The target, an ABM domain-containing protein from the Terrabacteria group: MQNGLTVELVTFKLNEGADEAAFLQAADAVMADTRQLPGYVRRELLKGDDGQWIDVVHWRSRADALAAAELFNTLPSAQAFGSFLDFTSLTMLHPVQALVWDN

The starting nanobody: QVQLQESGGGLVQAGDSLRLSCTTSGSTFPLLAMGWFRQAPGEEREFGASIITPGFTYYADSVKGRFTISRDNAKNTVYLQMNSLKAEDTAVYYCAATDDFRGVRPERFDYWGQGTQVTVSS

Backbone model:
Amino acid sequence: MQNGLTVELVTFKLNEGADEAAFLQAADAVMADTRQLPGYVRRELLKGDDGQWIDVVHWRSRADALAAAELFNTLPSAQAFGSFLDFTSLTMLHPVQALVWDN
Amino acid sequence: QVQLQESGGGLVQAGDSLRLSCTTSGSTFPLLAMGWFRQAPGEEREFGASIITPGFTYYADSVKGRFTISRDNAKNTVYLQMNSLKAEDTAVYYCAATDDFRGVRPERFDYWGQGTQVTVSS
């Protein structure tokens, strides 16, 4: 059987009045640290409509994704990134790819 | 098999503090989100507090500023420190956990403890 990647899907809005340029700098620092964690495959940070942001991280497994979050939560880069988020708007899911199509 | 066990409940007077503990077993790593819910007699189960693995915390308005959730991953334990207790805090307190976070409704949590009684007398 073939197992798909685990996709960490985090949706959120920024705190009212947040500086988007500063947020993106903090996000870039977090991405540099995240890419070094076991099981990391790929990441995109998406800017949607109406102030919605979507952070998408591909991991080799759900266990890798959850372990990475635990290892990462003590780093200043993660704390700085988190300080921009309106926590009341947050969702966090770890679906597994059921089907994948490439070009 | 994931199991949750609460402890620390009891009878206290209004204004007192109490700390609840919830120990997890049967998982090889911390669950993504853990939380405390409570249920008074004849009421629906209501959200109190949650902690999400990156360290984020979220509180119901009714307990914000009085309750503090924290986590000790080395002991697989989540705590609820309850200060300035009021009679309306009387309830069975449940620990709950999930591998996804989709908000704080009870149906979003996969694992539940048996509950511990907290009674606050005036």

The site combined the target's helical residues Arg62, Leu66, Ala69, Glu70, Phe72, Asn73, Phe81, Gly82, Phe87 and Thr88, strand residues Glu8, Val10 and Thr91 to Leu93, and loop residues Leu85, Leu90 and His94. Numbering ran sequentially along each chain, without an antibody scheme. All structures and binding effects here were computed, and none was measured.

The starting nanobody, the first working design, had no reliable placement on the target, so its contacts were unknown. The first variant put glutamate in place of Phe29 in CDR1. The swap was predicted to be harmless but no gain, and was not kept. Glu29 formed a salt bridge with target Arg62 and rested against Ala63, contacts that brought no evident advantage.

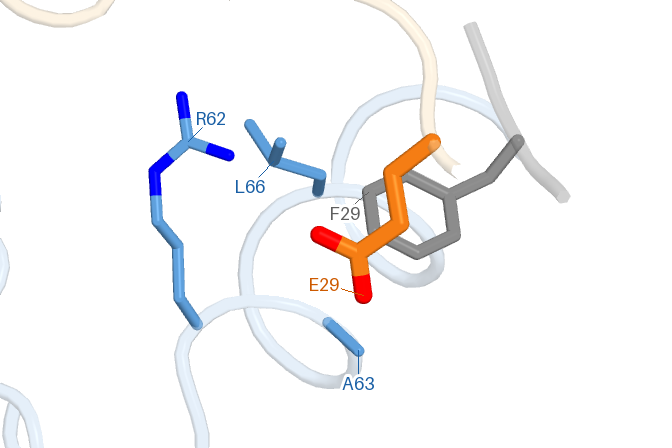
Glutamate in place of Phe29 near target Arg62, Ala63 and Leu66, with the old side chain gray, the new one orange and target residues blue. Only one of the repeated predictions is pictured each time, with dashes for its possible hydrogen bonds; the text goes by what most predictions agree on, which may be fewer bonds.

The second variant combined phenylalanine in place of Thr53 in CDR2 with glutamate in place of Thr98 and serine in place of Asp100 in CDR3. It came out behind in the prediction. Its placement was also uncertain, leaving no contacts to explain why.

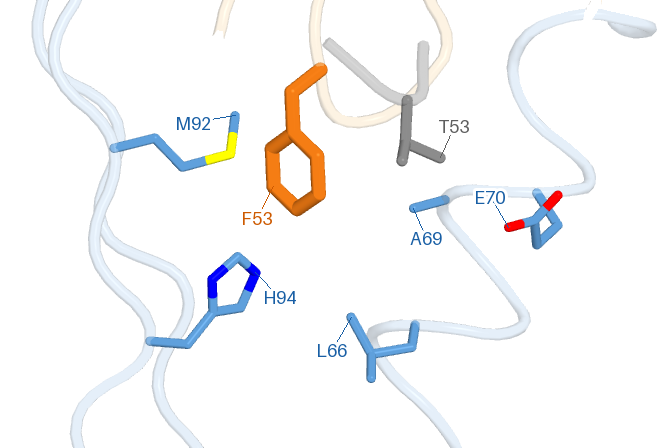
Phenylalanine in place of Thr53, near target Leu66, Ala69, Glu70 and Met92.

Next came arginine in place of Phe29, tyrosine in place of Phe56 in CDR2 and threonine in place of Asp100. Together they were expected to reduce affinity. No dependable binding mode emerged, and no single swap could be blamed.

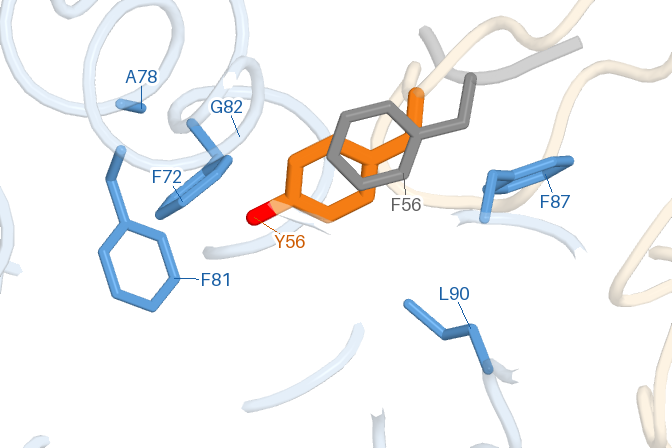
Tyrosine in place of Phe56, near target Phe72, Phe81, Phe87 and Leu90.

Lysine in place of Phe56 was tried alone and was predicted to be harmful. The complex stayed unresolved, though trading an aromatic ring for a flexible, charged chain may have removed useful nonpolar surface.

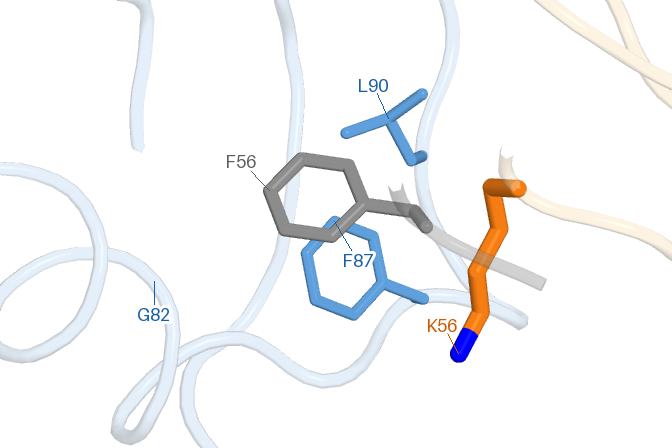
Lysine in place of Phe56, near target Gly82, Phe87 and Leu90.

Another variant carried histidine in place of Tyr58 in CDR2 and glutamate in place of Asp100. It came out ahead in the prediction and became the working design. The nanobody now had a credible placement, with Glu100 against target Leu93 and His58 grazing target Phe87. Glutamate's extra methylene may have helped it reach the leucine, but neither swap was tested alone.

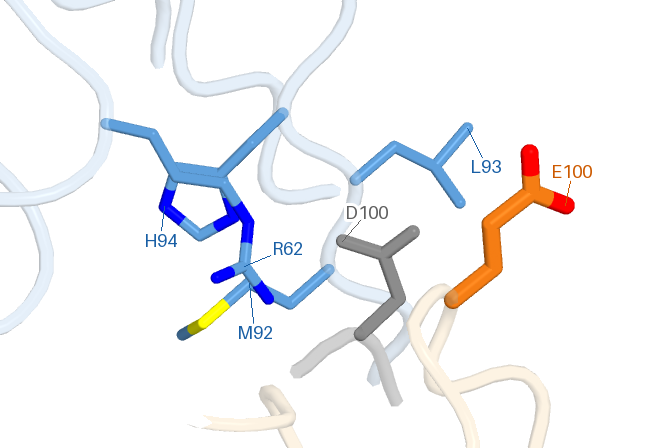
Glutamate in place of Asp100, near target Arg62, Met92, Leu93 and His94.

On this background came glutamine in place of Leu32 in CDR1, arginine in place of Gly55 in CDR2 and phenylalanine in place of Glu100. Leu32 had lain against target Met92 and His94, Gly55 had brushed target Asn73, and Glu100 had met Leu93. The set was expected to reduce affinity sharply. The defined placement disappeared, perhaps because a nonpolar contact turned polar or because arginine needed room that glycine had not.

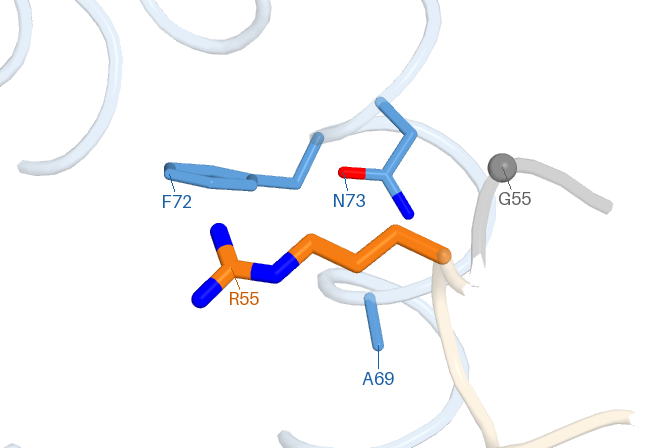
Arginine in place of Gly55, overlaid near target Ala69, Phe72 and Asn73.

Two CDR1 swaps followed, glutamine in place of Pro30 and tryptophan in place of Leu31. The proline had only skimmed target Arg62 and Leu66, and the leucine had no consistent partner. This variant came out behind in the prediction. Gln30 reached target Leu66 and Glu70, Trp31 covered target Arg62, Leu66 and His94, and CDR2 gained some packing. However, the nanobody's Leu32 lost target Met92 and His94, and its Phe56 also left Met92, so the new contacts may have displaced more useful ones.

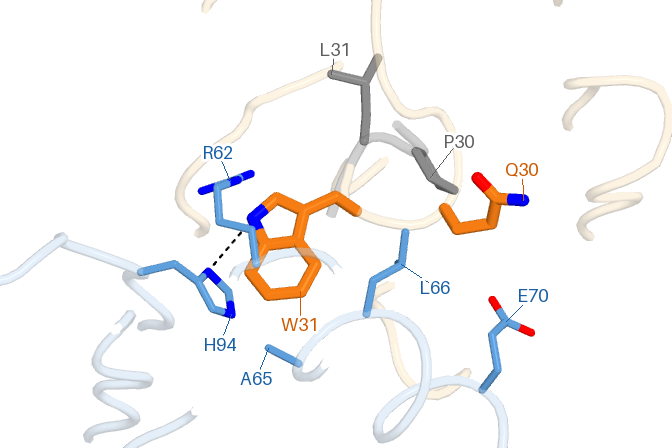
Tryptophan in place of Leu31 and glutamine in place of Pro30, overlaid near target Arg62, Leu66, Glu70 and His94.

The next variant had asparagine in place of Leu31 and, in CDR3, histidine in place of Asp99 and isoleucine in place of Phe101. Asp99 had formed a salt bridge with target Arg62, while Phe101 had leaned on target Leu90 and shared a backbone-to-backbone hydrogen bond with Met92. The combination was predicted to be very harmful. It could not be placed reliably, plausibly because the charge pair and the aromatic packing were removed together.

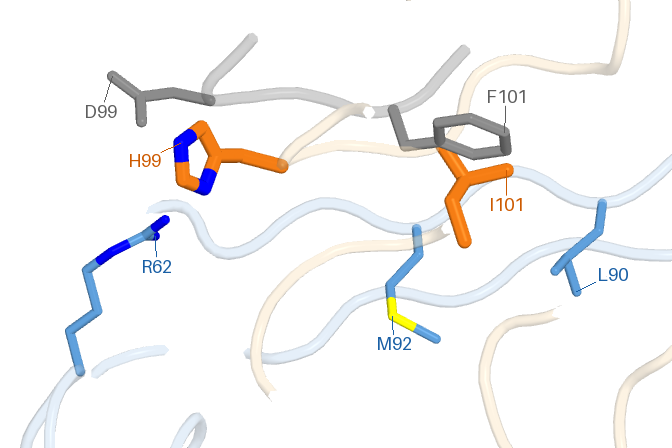
Isoleucine in place of Phe101 and histidine in place of Asp99, near target Arg62, Leu90 and Met92.

Tyrosine in place of Phe56 was then tested by itself. The phenylalanine had nestled among target Asn73, Phe87, Leu90 and Met92. The swap was expected to reduce affinity, and the binding mode became uncertain. Since tyrosine adds only a hydroxyl, this mostly nonpolar patch probably lacked the space or a suitable partner for it.

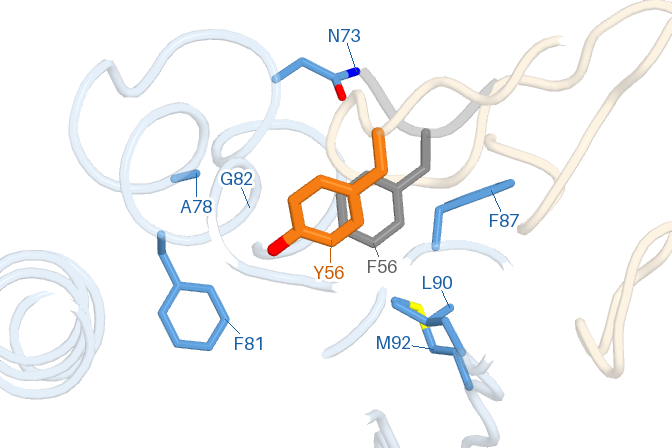
Tyrosine in place of Phe56, near target Asn73, Phe81, Phe87, Leu90 and Met92.

Leucine in place of Phe29, arginine in place of Thr98 and aspartate in place of Glu100 came together. Phe29 had touched target Arg62 and Glu100 target Leu93, whereas Thr98 had no lasting contact. The prediction put this variant far behind, with no settled placement. Undoing the earlier swap at position 100 may have contributed, as may a new positive charge beside the nanobody's Asp99.

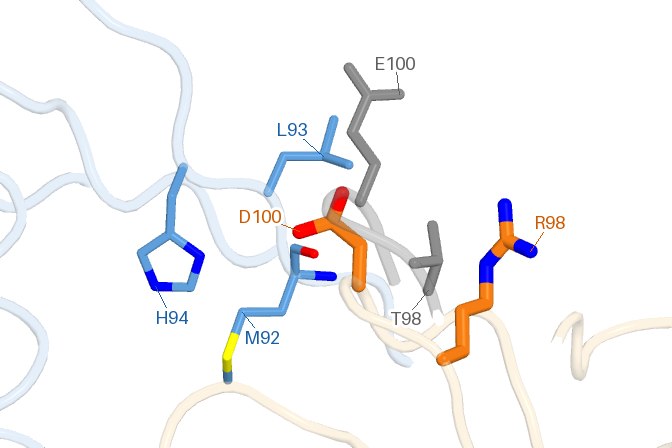
Aspartate in place of Glu100 and arginine in place of Thr98, near target Met92, Leu93 and His94.

A single swap put arginine in place of Pro30, which had made only glancing contact with target Arg62 and Leu66. It was expected to enhance affinity, and joined His58 and Glu100 in the working design. Arg30 lay along target Leu66, formed a salt bridge with Glu70 and made a backbone hydrogen bond to Arg62. A long nonpolar stem ending in a positive charge seemed to suit a helix presenting a leucine and a glutamate one turn apart.

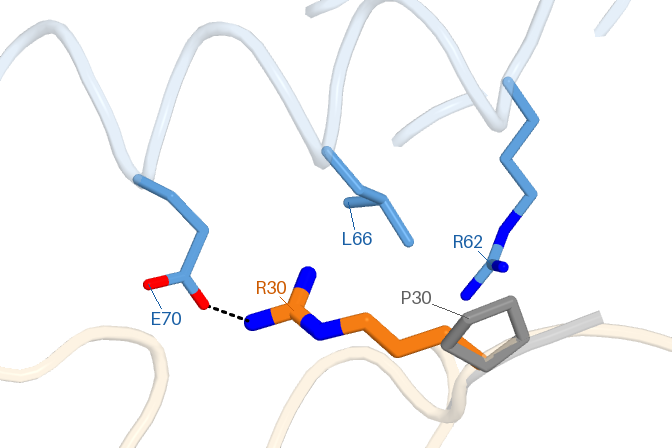
Arginine in place of Pro30, near target Arg62, Leu66 and Glu70.

Then came tryptophan in place of Pro54 in CDR2, serine in place of Asp99 and tyrosine in place of Phe101. Pro54 had scarcely reached target Glu70, Asp99 had paired with target Arg62, and Phe101 had held target Leu90 and Met92. The trio was predicted to be harmful. Trp54 settled among target Val10, Ala69, Phe72, Phe81 and Met92, and Tyr101 preserved the old contacts, but Ser99 gave up the salt bridge. The nanobody's Phe29, Ile52 and Thr53 also lost their respective contacts with target Arg62, Met92 and Asn73. These losses may have outweighed the new packing.

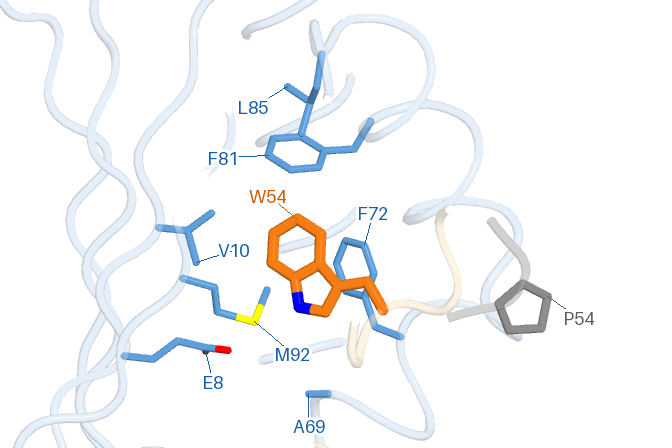
Tryptophan in place of Pro54, overlaid near target Val10, Ala69, Phe72, Phe81 and Met92.

Another variant used valine in place of Leu32, valine in place of Thr53 and tyrosine in place of Phe56. Leu32 had contacted target Met92 and His94, and Phe56 target Phe87 and Leu90. Thr53 had sat against target Ala69 and Glu70 and hydrogen-bonded to Asn73. In the prediction, the variant fell behind. Val32 retained only Met92, Val53 only Ala69, and Tyr56 met target Gly82 and Phe87. The nanobody's Pro54 gained packing, but its Asp99 lost the salt bridge. Tyrosine was a plausible culprit, having been unfavorable alone.

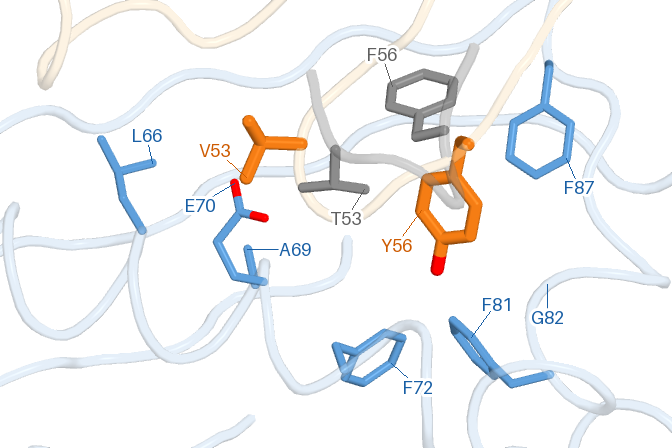
Tyrosine in place of Phe56 and valine in place of Thr53, near target Ala69, Glu70, Gly82 and Phe87.

Serine in place of Pro54, asparagine in place of Asp99 and isoleucine in place of Phe101 revisited the residues facing target Glu70, Arg62 and Leu90, respectively. A large reduction in affinity was expected, and no trustworthy placement remained. As in the earlier isoleucine variant, CDR3 had lost both an acid and a ring, suggesting that at least one mattered.

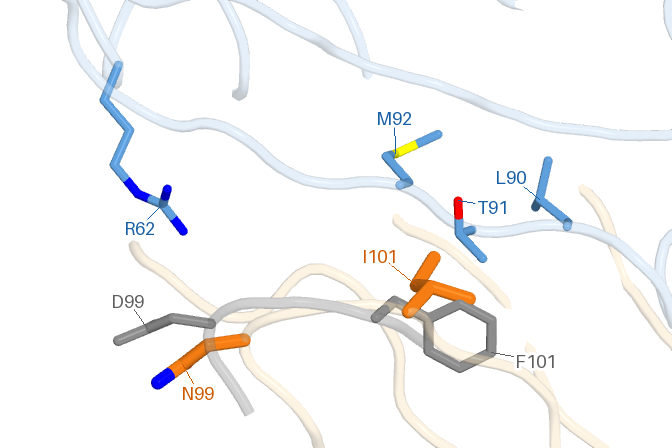
Isoleucine in place of Phe101 and asparagine in place of Asp99, near target Arg62, Leu90 and Met92.

The following variant had threonine in place of Arg30, threonine in place of Ile52 in CDR2 and glutamate in place of Asp99. Arg30 had engaged target Arg62, Leu66 and Glu70, Ile52 target Met92, and Asp99 target Arg62. These swaps were predicted to be harmful. Thr30 kept only the backbone hydrogen bond, Thr52 still met Met92, and Glu99 hardly reached Arg62 despite its charge. Some packing appeared elsewhere, but hydrogen bonds from Thr53 to target Asn73 and from the nanobody's own Asn73 to target Glu70 vanished. Losing both salt bridges was a likely cost.

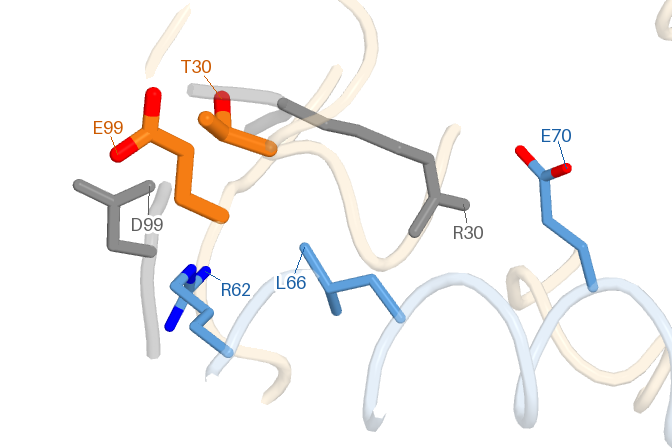
Threonine in place of Arg30 and glutamate in place of Asp99, near target Arg62, Leu66 and Glu70.

Tryptophan in place of Pro54 and tyrosine in place of Phe101 returned, with Asp99 unchanged. The proline had grazed target Glu70, and the phenylalanine had held target Leu90 and Met92. The pair came out behind in the prediction. Trp54 found the same nonpolar cluster and Tyr101 kept its partners, but the hydrogen bonds from nanobody Arg30 and Thr53 were lost, as was Ile52's packing on target Met92. Serine at position 99 therefore seemed not to be the whole explanation for the earlier setback.

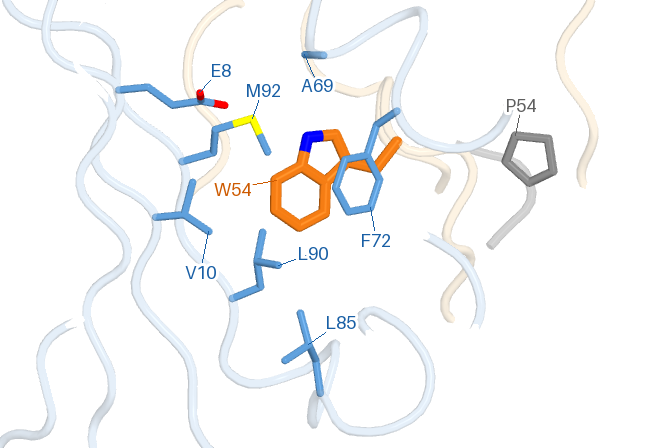
Tryptophan in place of Pro54, overlaid near target Val10, Ala69, Phe72, Leu90 and Met92.

Tryptophan in place of Pro54, at the edge of target Glu70, was also paired with aspartate in place of His58, which had rested on target Thr88. The expected effect was reduced affinity. Trp54 entered much the same cluster, adding a hydrogen bond to target Glu8 and a backbone one to target Asn73, while Asp58 only brushed Thr88. Nanobody Phe29 and Arg30 lost contacts with target Arg62, and Ile52 left Met92. The ring's gains again seemed to be offset elsewhere.

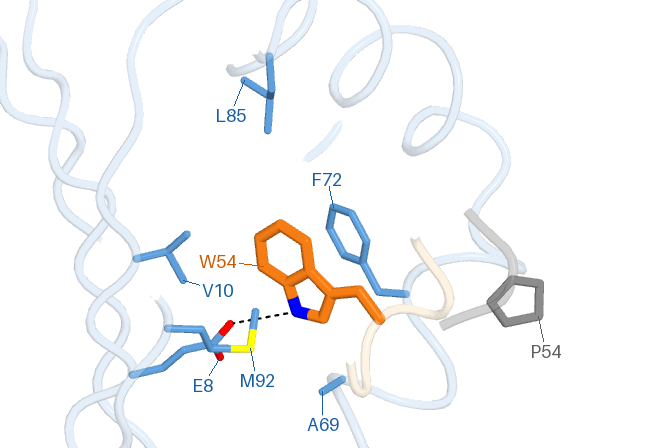
Tryptophan in place of Pro54, overlaid near target Glu8, Val10, Phe72 and Met92.

Valine in place of Leu32 and valine in place of Thr53 were then combined with tryptophan in place of Pro54. Leu32 had touched target Met92 and His94, Thr53 target Ala69, Glu70 and Asn73, and Pro54, faintly, Glu70. This variant came out ahead in the prediction and became the working design. Trp54 lay among target Val10, Ala69, Phe72, Phe81 and Met92, Val53 met target Ala69, Glu70 and Met92, and Val32 made only light contacts. Nanobody Ile52 gained target Leu90, and Phe56 gained target Gly82. In exchange, Phe29 left target Arg62, while Arg30 lost target Leu66 and Glu70 and drew close to the like charge of Arg62. The valines may have let the loops accommodate the tryptophan, though no variant isolated any of the three.

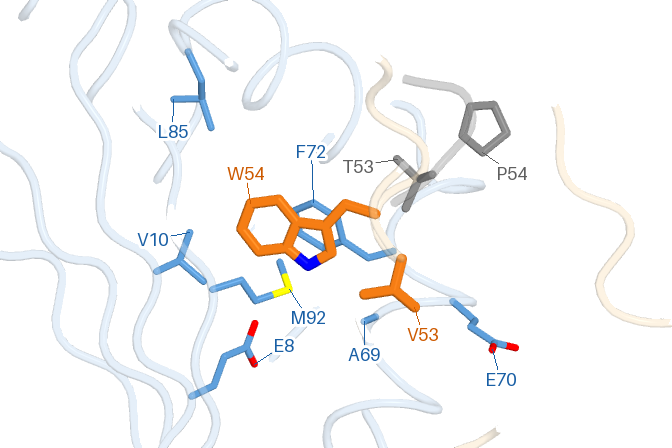
Tryptophan in place of Pro54 and valine in place of Thr53, overlaid near target Val10, Ala69, Glu70, Phe72 and Met92.

That variant was the best overall: QVQLQESGGGLVQAGDSLRLSCTTSGSTFRLVAMGWFRQAPGEEREFGASIIVWGFTHYADSVKGRFTISRDNAKNTVYLQMNSLKAEDTAVYYCAATDEFRGVRPERFDYWGQGTQVTVSS

It carried Arg30, Val32, Val53, Trp54, His58 and Glu100, and came out far ahead of the start in the prediction, although confidence in its modelled interface was only moderate.

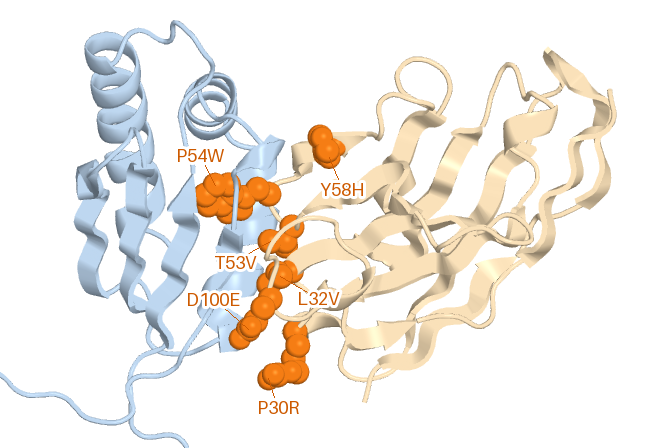
The whole final complex, with the target pale blue, the nanobody pale orange and side chains that differ from the start as orange spheres.

The predictions favored a largely nonpolar CDR2 against the target's hydrophobic surface: Ile52 on target Phe87 and Leu90, Val53 on target Ala69 and Met92, Trp54 toward target Val10, Phe72 and Phe81, and Phe56 on target Gly82 and Phe87. Nanobody His58 extended this patch to target Thr88. Tryptophan was favored only alongside the two valines, so extensive packing by one residue was no guarantee of a gain.

In CDR3, they favored aspartate at 99 beside target Arg62, glutamate at 100 and arginine at 102 against target Leu93, and phenylalanine at 101 on target Phe87 and Leu90, its backbone bonded to Met92. Arginine at nanobody position 30 was predicted to help on its own, though in the final model the salt bridge to target Glu70 came from framework Arg71. The clearest things to avoid were lysine and tyrosine at 56, each disfavored alone. Replacing Asp99, Glu100 or Phe101 in the working design was also disfavored, most severely in variants that changed Glu100 or removed both the acid at 99 and the ring at 101, but that evidence came only from combined swaps.